# Redesigning a minibinder against an Asp23/Gls24 family protein

The target was an Asp23/Gls24 family envelope stress response protein from Micromonospora, or possibly one domain of it. The site comprised a helix, a strand and their adjoining loops.

Target sequence: MTGTLPRRATAPATRSEERIAGLAEEAARRDPAVSDPVATVRVDGVAVRVDLDLVVAHGAPLAAVAEAVRRRVAARVGAHTGLTVEAVTVTVVGLRLPGEPAGLRAGRGGPARETT

Starting minibinder, 66 residues: MSFFEEKLKEFDKILQPLIYIAEYFGLELPVTFERDENSITLSVKLIDEETGEEFSIEKKYKKKNN

The predicted pose of the binder on its target:
């Protein structure tokens, strides 16, 4: 199907999209302020869009970290696929505080680990 | 520095008090960064799942080199 995609519909990812998502997650993980990257990739013809959710260390400059990750992911995906990276959207979904358990409770599934 | 780097720093200053609030009260604070050729869109939502209240800020910065 070619044409205008729905706004981030939840269609199943292809194997190529899953592979590119793994590449994007690995590129994001290279930044020491980033943890728990989760990428969702959509390829449409010669274009690719990446939606990336991150947890970022508290105290890091969030906007600068997010932009640096966006640039790295766009570069890595473009080089790997040869496709035009149409967009990389970065969403910080949680913060990691020093001295707290790993990450904020970013998901809705409730973490099994509590300390208080 | 560059235009976008300057705006990212300014937005980060806006984020700091929201981050503190979100963490202190256990609220979700999704922050979205999206960029195209000559613009960057930064948005943040502060969401209270218990009440359904939502506060959002969106900033769009466009470079003038059309």
């Amino acid at each position: 199907m070619t044409g205008t995609l729905p706004r981030r519909a939840t269609a199943p990812a292809t194997r190529s999209e899953e592979r590119i998502a793994g590449l994007a997650e690995e590129a994001a993980r290279r930044d020491p302020a980033v943890s728990d990257p989760v990428a969702t990739v959509r390829v449409d013809g010669v274009a690719v869009r990446v939606d990336l959710d991150l947890v970022v260390a508290h105290g890091a400059p969030l906007a600068a970290v997010a932009e640096a990750v966006r640039r790295r992911v766009a570069a890595r995906v473009g080089a790997h696929t040869g496709l035009t990276v149409e967009a990389v959207t970065v969403t910080v979904v949680g913060l990691r505080l020093p001295g707290e358990p790993a990450g904020l409770r970013a998901g809705r599934g409730g973490p099994a680990r509590e300390t208080t | 520095m560059s235009f976008f780097e300057e705006k990212l720093k300014e937005f980060d200053k806006i984020l700091q008090p929201l981050i503190y609030i979100a963490e202190y009260f256990g609220l979700e604070l999704p922050v979205t960064f999206e960029r195209d050729e000559n613009s960057i869109t930064l948005s943040v939502k502060l969401i209270d799942e218990e009440t359904g209240e939502e506060f959002s800020i969106e900033k769009k910065y466009k470079k003038k080199n059309n």

All structures and outcomes described here were computed predictions, and none was tested experimentally. Each step began from the best design so far and was compared with it.

## 1. Isoleucine in place of Phe11

Once isoleucine stood in place of Phe11, in its first helix, the binder was predicted to bind far more tightly. The starting design had no reliable placement on the target, whereas Ile11 now rested against target Ala63. The smaller side chain probably fitted where an aromatic ring could not. The change was kept.

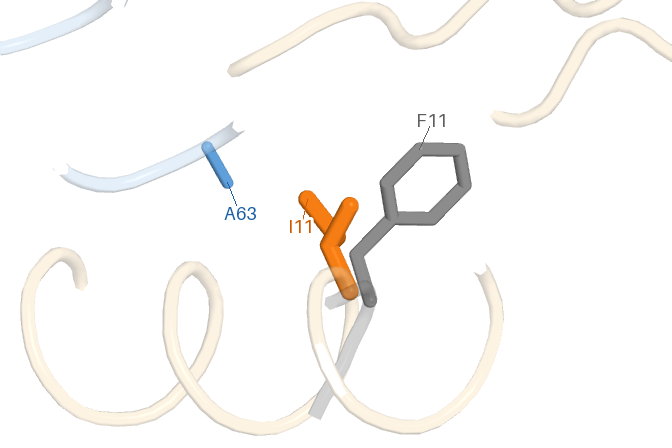
Isoleucine (new side chain, orange) in place of Phe11 (old side chain, gray), with target Ala63 (blue). Dashes in these pictures mark polar contacts in a single prediction; a bond that most other predictions lack is treated as absent in the text.

## 2. Alanine in place of Leu8

For alanine in place of Leu8, the predicted outcome was a loss of affinity. This helix leucine had packed against target Ala63 and Glu67, but alanine reached only Ala63. The binder also shifted, and its Glu34 left target Thr89. A methyl group seemed too short here, and Leu8 stayed.

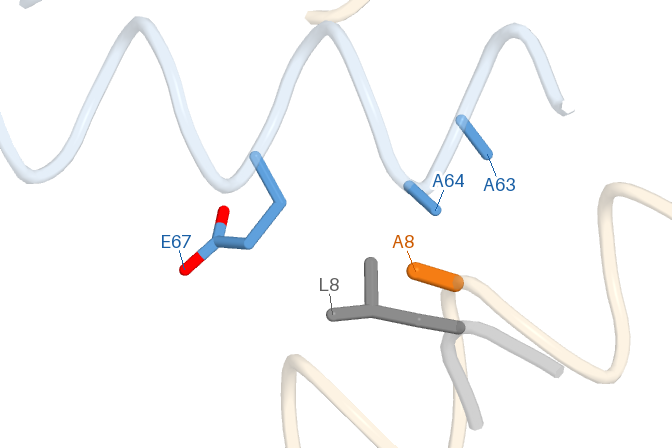
Alanine in place of Leu8, with target Ala63, Ala64 and Glu67.

## 3. Histidine in place of Thr32

With histidine in place of Thr32, in the binder's first strand, the complex was expected to form far less readily. Both residues hydrogen-bonded to target Thr91, but histidine packed against target Thr89 instead of Thr91. Threonine, compact and branched at its beta carbon, may have suited the strand better. It was retained.

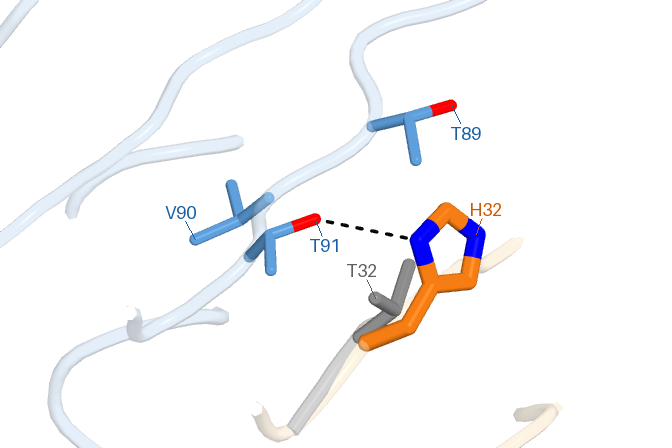
Histidine in place of Thr32, with target Thr89, Val90 and Thr91.

## 4. Leucine in place of Glu23

Introducing leucine in place of Glu23 decreased the predicted affinity. The helix glutamate had lain against target His58 and hydrogen-bonded to it. Leucine, whose side chain cannot form such bonds, met target Leu95 and Leu97 instead. The hydrophobic contacts apparently did not repay the loss, and the change was dropped.

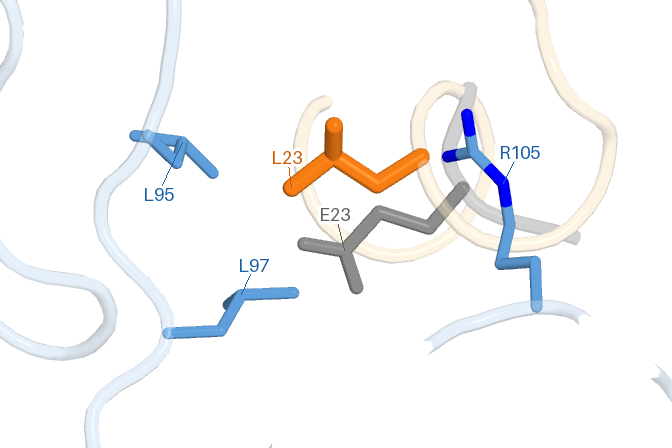
Leucine in place of Glu23, with target Leu95, Leu97 and Arg105 and the old binder laid onto the new pose.

## 5. Isoleucine in place of Pro30

The variant with isoleucine in place of Pro30 was predicted to perform better than the best design so far. Either residue only grazed target Thr91 and Val92, so contacts did not explain the gain. Proline lacks a backbone amide hydrogen and often disrupts strands, so isoleucine may have steadied the first strand. Ile30 was carried forward.

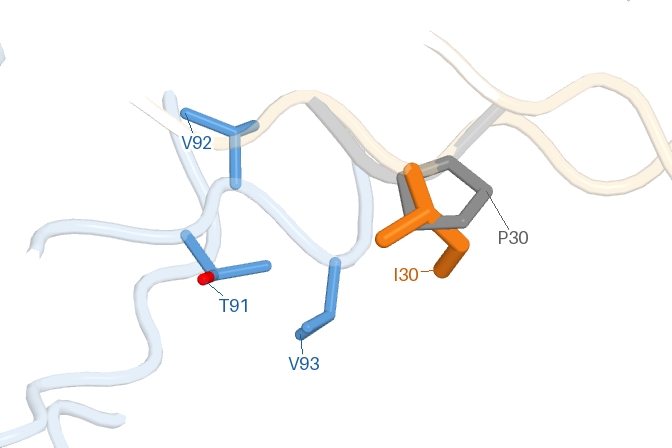
Isoleucine in place of Pro30, with target Thr91, Val92 and Val93.

## 6. Changes at positions 11, 26 and 30

Phenylalanine in place of Ile11, lysine in place of Gly26 and proline in place of Ile30 produced far looser modelled binding. No dependable pose remained. Gly26, in a loop, had made no lasting target contact. Undoing both earlier gains was the likely cause, although lysine's effect could not be separated. None was kept.

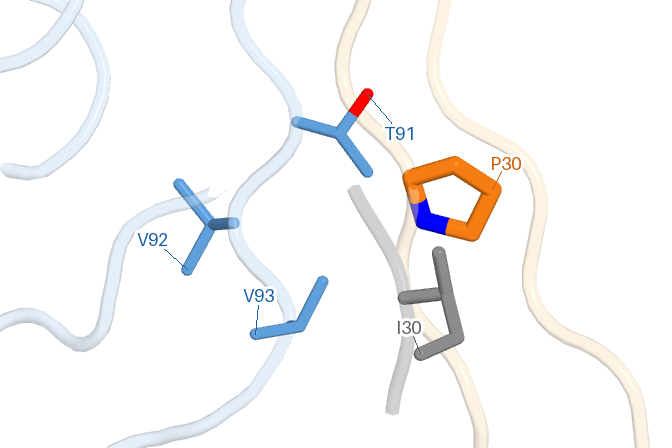
Proline in place of Ile30, with target Thr91, Val92 and Val93.

## 7. Phenylalanine in place of Arg35

Once phenylalanine stood in place of Arg35, predicted binding weakened. This first-strand arginine had formed a salt bridge with target Glu67 while lying against target Arg70, despite their like charges. Phenylalanine touched target Ala66, Glu67, Arg70 and Val90, and its backbone hydrogen-bonded to that of target Val88. The salt bridge seemed worth more than this broader packing, and Arg35 stayed.

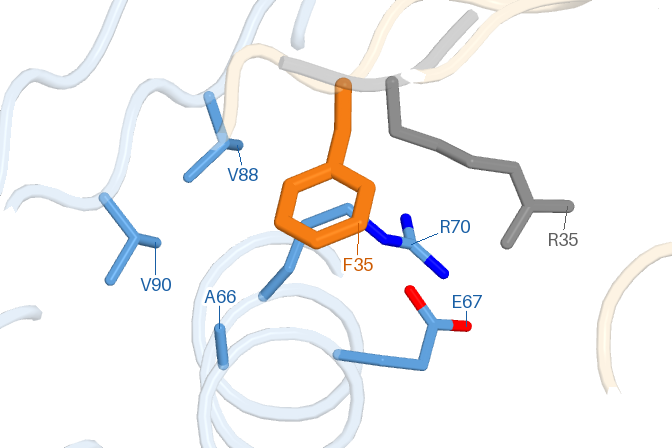
Phenylalanine in place of Arg35, with target Ala66, Glu67, Arg70, Val88 and Val90.

## 8. Alanine in place of Leu8, alongside Ile30

For alanine in place of Leu8, the prediction was again a loss of affinity. Packing against target Glu67 disappeared as before, and a new salt bridge between binder Glu5 and target Arg71 evidently did not compensate. Leucine was retained.

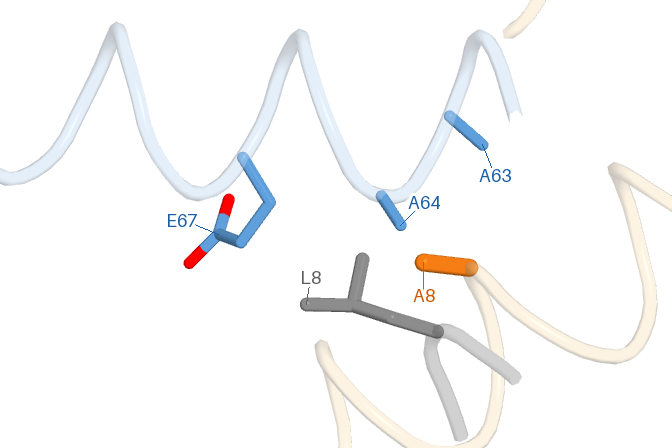
Alanine in place of Leu8, with target Ala63, Ala64 and Glu67.

## 9. Changes at positions 11, 30 and 33

With phenylalanine in place of Ile11, proline in place of Ile30 and tyrosine in place of Phe33, the complex was expected to form far less readily. Phe33, in the first strand, had nestled against target Leu62, Ala63 and Ala66, but the variant could not be placed with confidence. The two reversions could have sufficed, leaving tyrosine's role unclear. All were discarded.

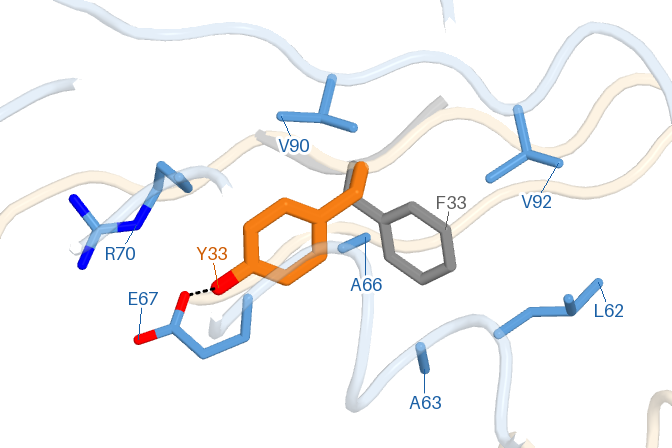
Tyrosine in place of Phe33, with target residues including Leu62, Ala63 and Ala66.

## 10. Changes at positions 10, 30 and 33

Introducing lysine in place of Glu10, phenylalanine in place of Ile30 and tyrosine in place of Phe33 left the predicted affinity about the same. Helix position 10 still had no stable target contact, while Phe30 reached target Val93. Tyr33 preserved a backbone hydrogen bond with target Val90 and packing against Ala66, but exchanged target Leu62 and Ala63 for packing and a hydrogen bond with Glu67.

Elsewhere, binder Glu34 gained a hydrogen bond to target Thr89, binder Leu15 lost target Leu62, and binder Arg35 pressed against target Glu67 but neared the like-charged Arg71. Gains and losses may have cancelled, and the changes were not adopted.

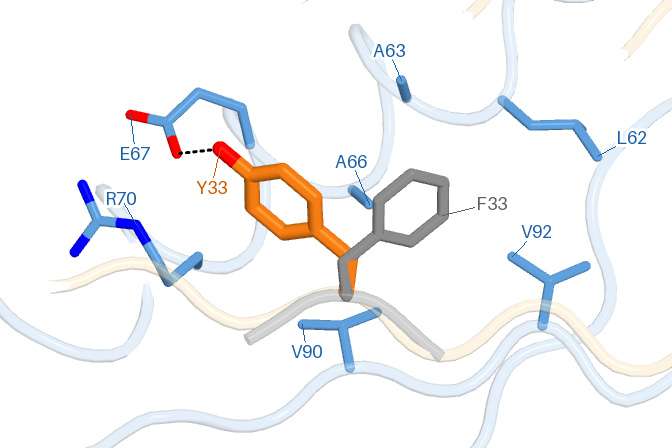
Tyrosine in place of Phe33, with target residues including Ala66, Glu67 and Val90.

## 11. Threonine in place of Glu34

The variant with threonine in place of Glu34 was predicted to perform worse than the best design so far. The first-strand glutamate had leaned on target Thr89, which the shorter threonine scarcely reached. That lost packing may have been responsible, and the variant was set aside.

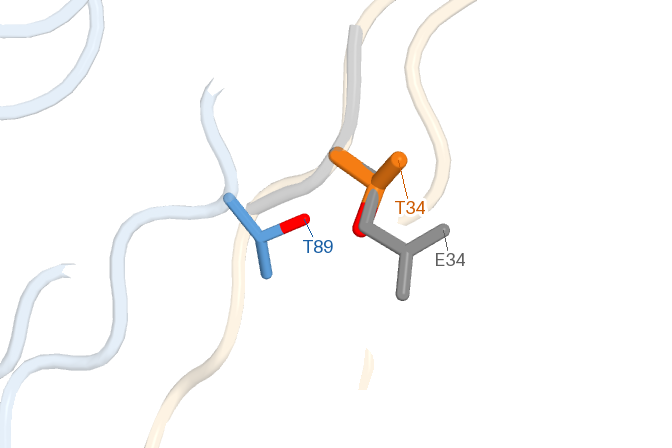
Threonine in place of Glu34, with target Thr89 and the old binder laid onto the new pose.

## 12. Changes at positions 12, 15 and 34

Glutamate in place of Asp12, phenylalanine in place of Leu15 and lysine in place of Glu34 produced far looser computed binding. No convincing pose emerged. In the binder's helix, Leu15 had touched target Leu62, while Asp12 had packed against target Pro61 and Ala63 and hydrogen-bonded to the backbone of Leu62, Ala63 and Ala64.

Aspartate is well suited to capping the exposed amides at the start of a helix, and glutamate may have been too long. No single change could be blamed, however, and none was kept.

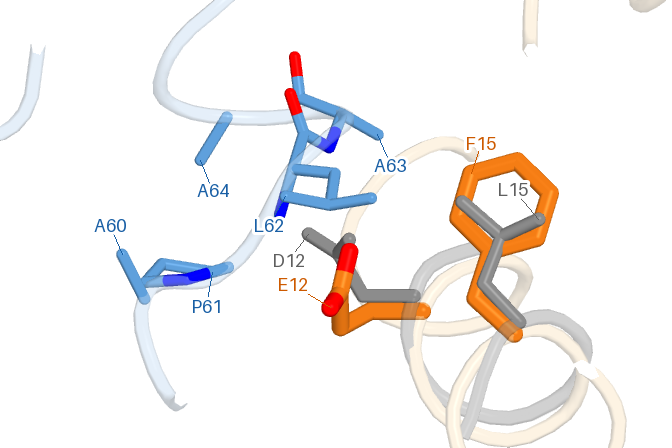
Glutamate in place of Asp12 and phenylalanine in place of Leu15, laid onto the earlier pose, with target Ala60 through Ala64.

## 13. Changes at positions 28, 34 and 42

Once it carried lysine in place of Glu28, threonine in place of Glu34 and alanine in place of Leu42, the binder was predicted to bind more tightly. Lys28, in the first strand, newly brushed target Val93, and Thr34 hardly met target Thr89. Position 42, in the second strand, had no persistent target contact before or after.

These contacts did not explain the gain. Because Thr34 alone had been unfavorable, the benefit presumably came from the other changes or from the combination. All three were carried forward.

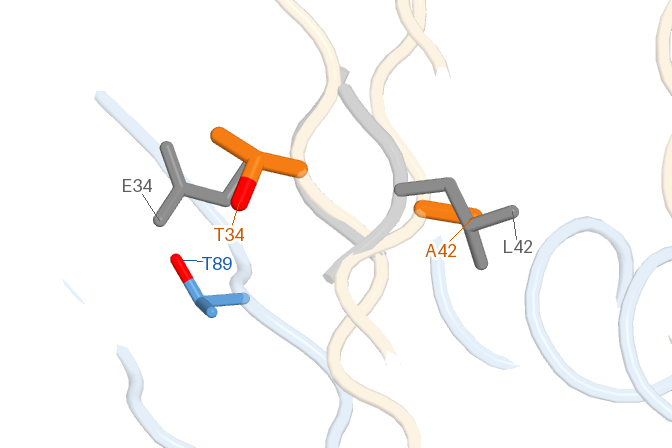
Threonine in place of Glu34 and alanine in place of Leu42, with target Thr89.

## 14. Changes at positions 12, 15 and 35

For alanine in place of Asp12, phenylalanine in place of Leu15 and histidine in place of Arg35, the predicted outcome was a large loss of affinity. The binder's placement became uncertain. Alanine could not cap the target helix, phenylalanine may have crowded target Leu62, and a mostly neutral histidine would pair poorly with target Glu67. Any of these could have contributed, and all were rejected.

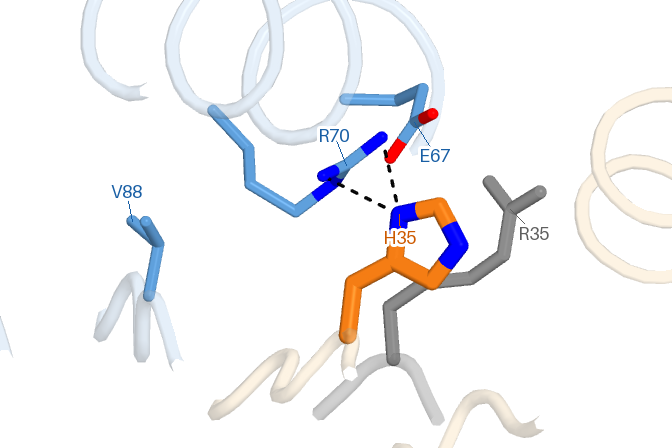
Histidine in place of Arg35, with target Glu67, Arg70 and Val88.

## 15. Phenylalanine in place of Arg35, revisited

With phenylalanine in place of Arg35 in the updated design, the complex was expected to form far less readily. Its contacts resembled those in step 7, without target Val90. Losing the salt bridge to target Glu67 again seemed costly, and arginine stayed.

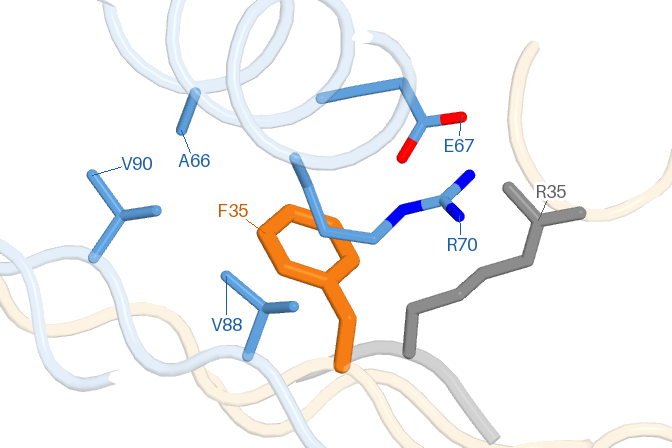
Phenylalanine in place of Arg35, with target Ala66, Glu67, Arg70, Val88 and Val90.

## 16. Lysine in place of Glu50

Introducing lysine in place of Glu50 left the predicted affinity essentially unchanged. Neither residue at this loop position engaged the target consistently, which probably explained why reversing the charge mattered little. The change was not adopted.

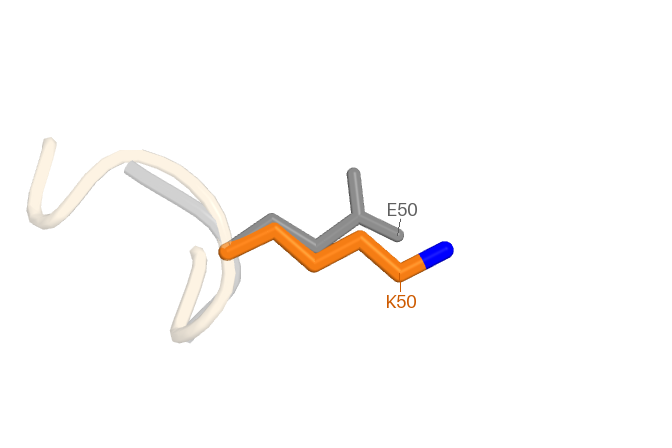
Lysine in place of Glu50, with no target residue near enough to be drawn.

## What the target wants from a binder

The best design overall came from step 13 and was predicted to bind far better than the start, with a confidently modelled interface. Its new residues were Ile11, Lys28, Ile30, Thr34 and Ala42.

Final sequence: MSFFEEKLKEIDKILQPLIYIAEYFGLKLIVTFTRDENSITASVKLIDEETGEEFSIEKKYKKKNN

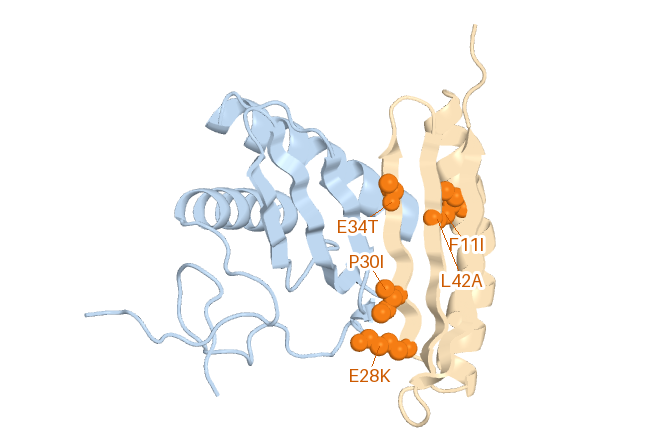
The final complex, with the target pale blue, the binder pale orange and side chains that differ from the start as orange spheres.

The predictions favored a binder helix with aliphatic side chains at positions 8, 11, 15 and 19, together covering target Leu62, Ala63, Glu67 and Leu95. On the same helix, Asp12 bonded to the backbone at the start of the target helix, and Glu23 to target His58. Binder Asp12 and Leu15 were changed only in groups, and Ile19 never, so their individual importance remained an inference.

The favored designs also paired a strand with the target's, through backbone hydrogen bonds from binder Val31 and Phe33 to target Val92 and Val90. That strand did best with isoleucine rather than proline at 30, threonine at 32 and arginine at 35, while the ring of Phe33 lay against the target helix.

The predictions argued against phenylalanine at binder position 11, alanine at 8 and histidine at 32, and against trading the polar bonds of Glu23 or Arg35 for more hydrophobic contact.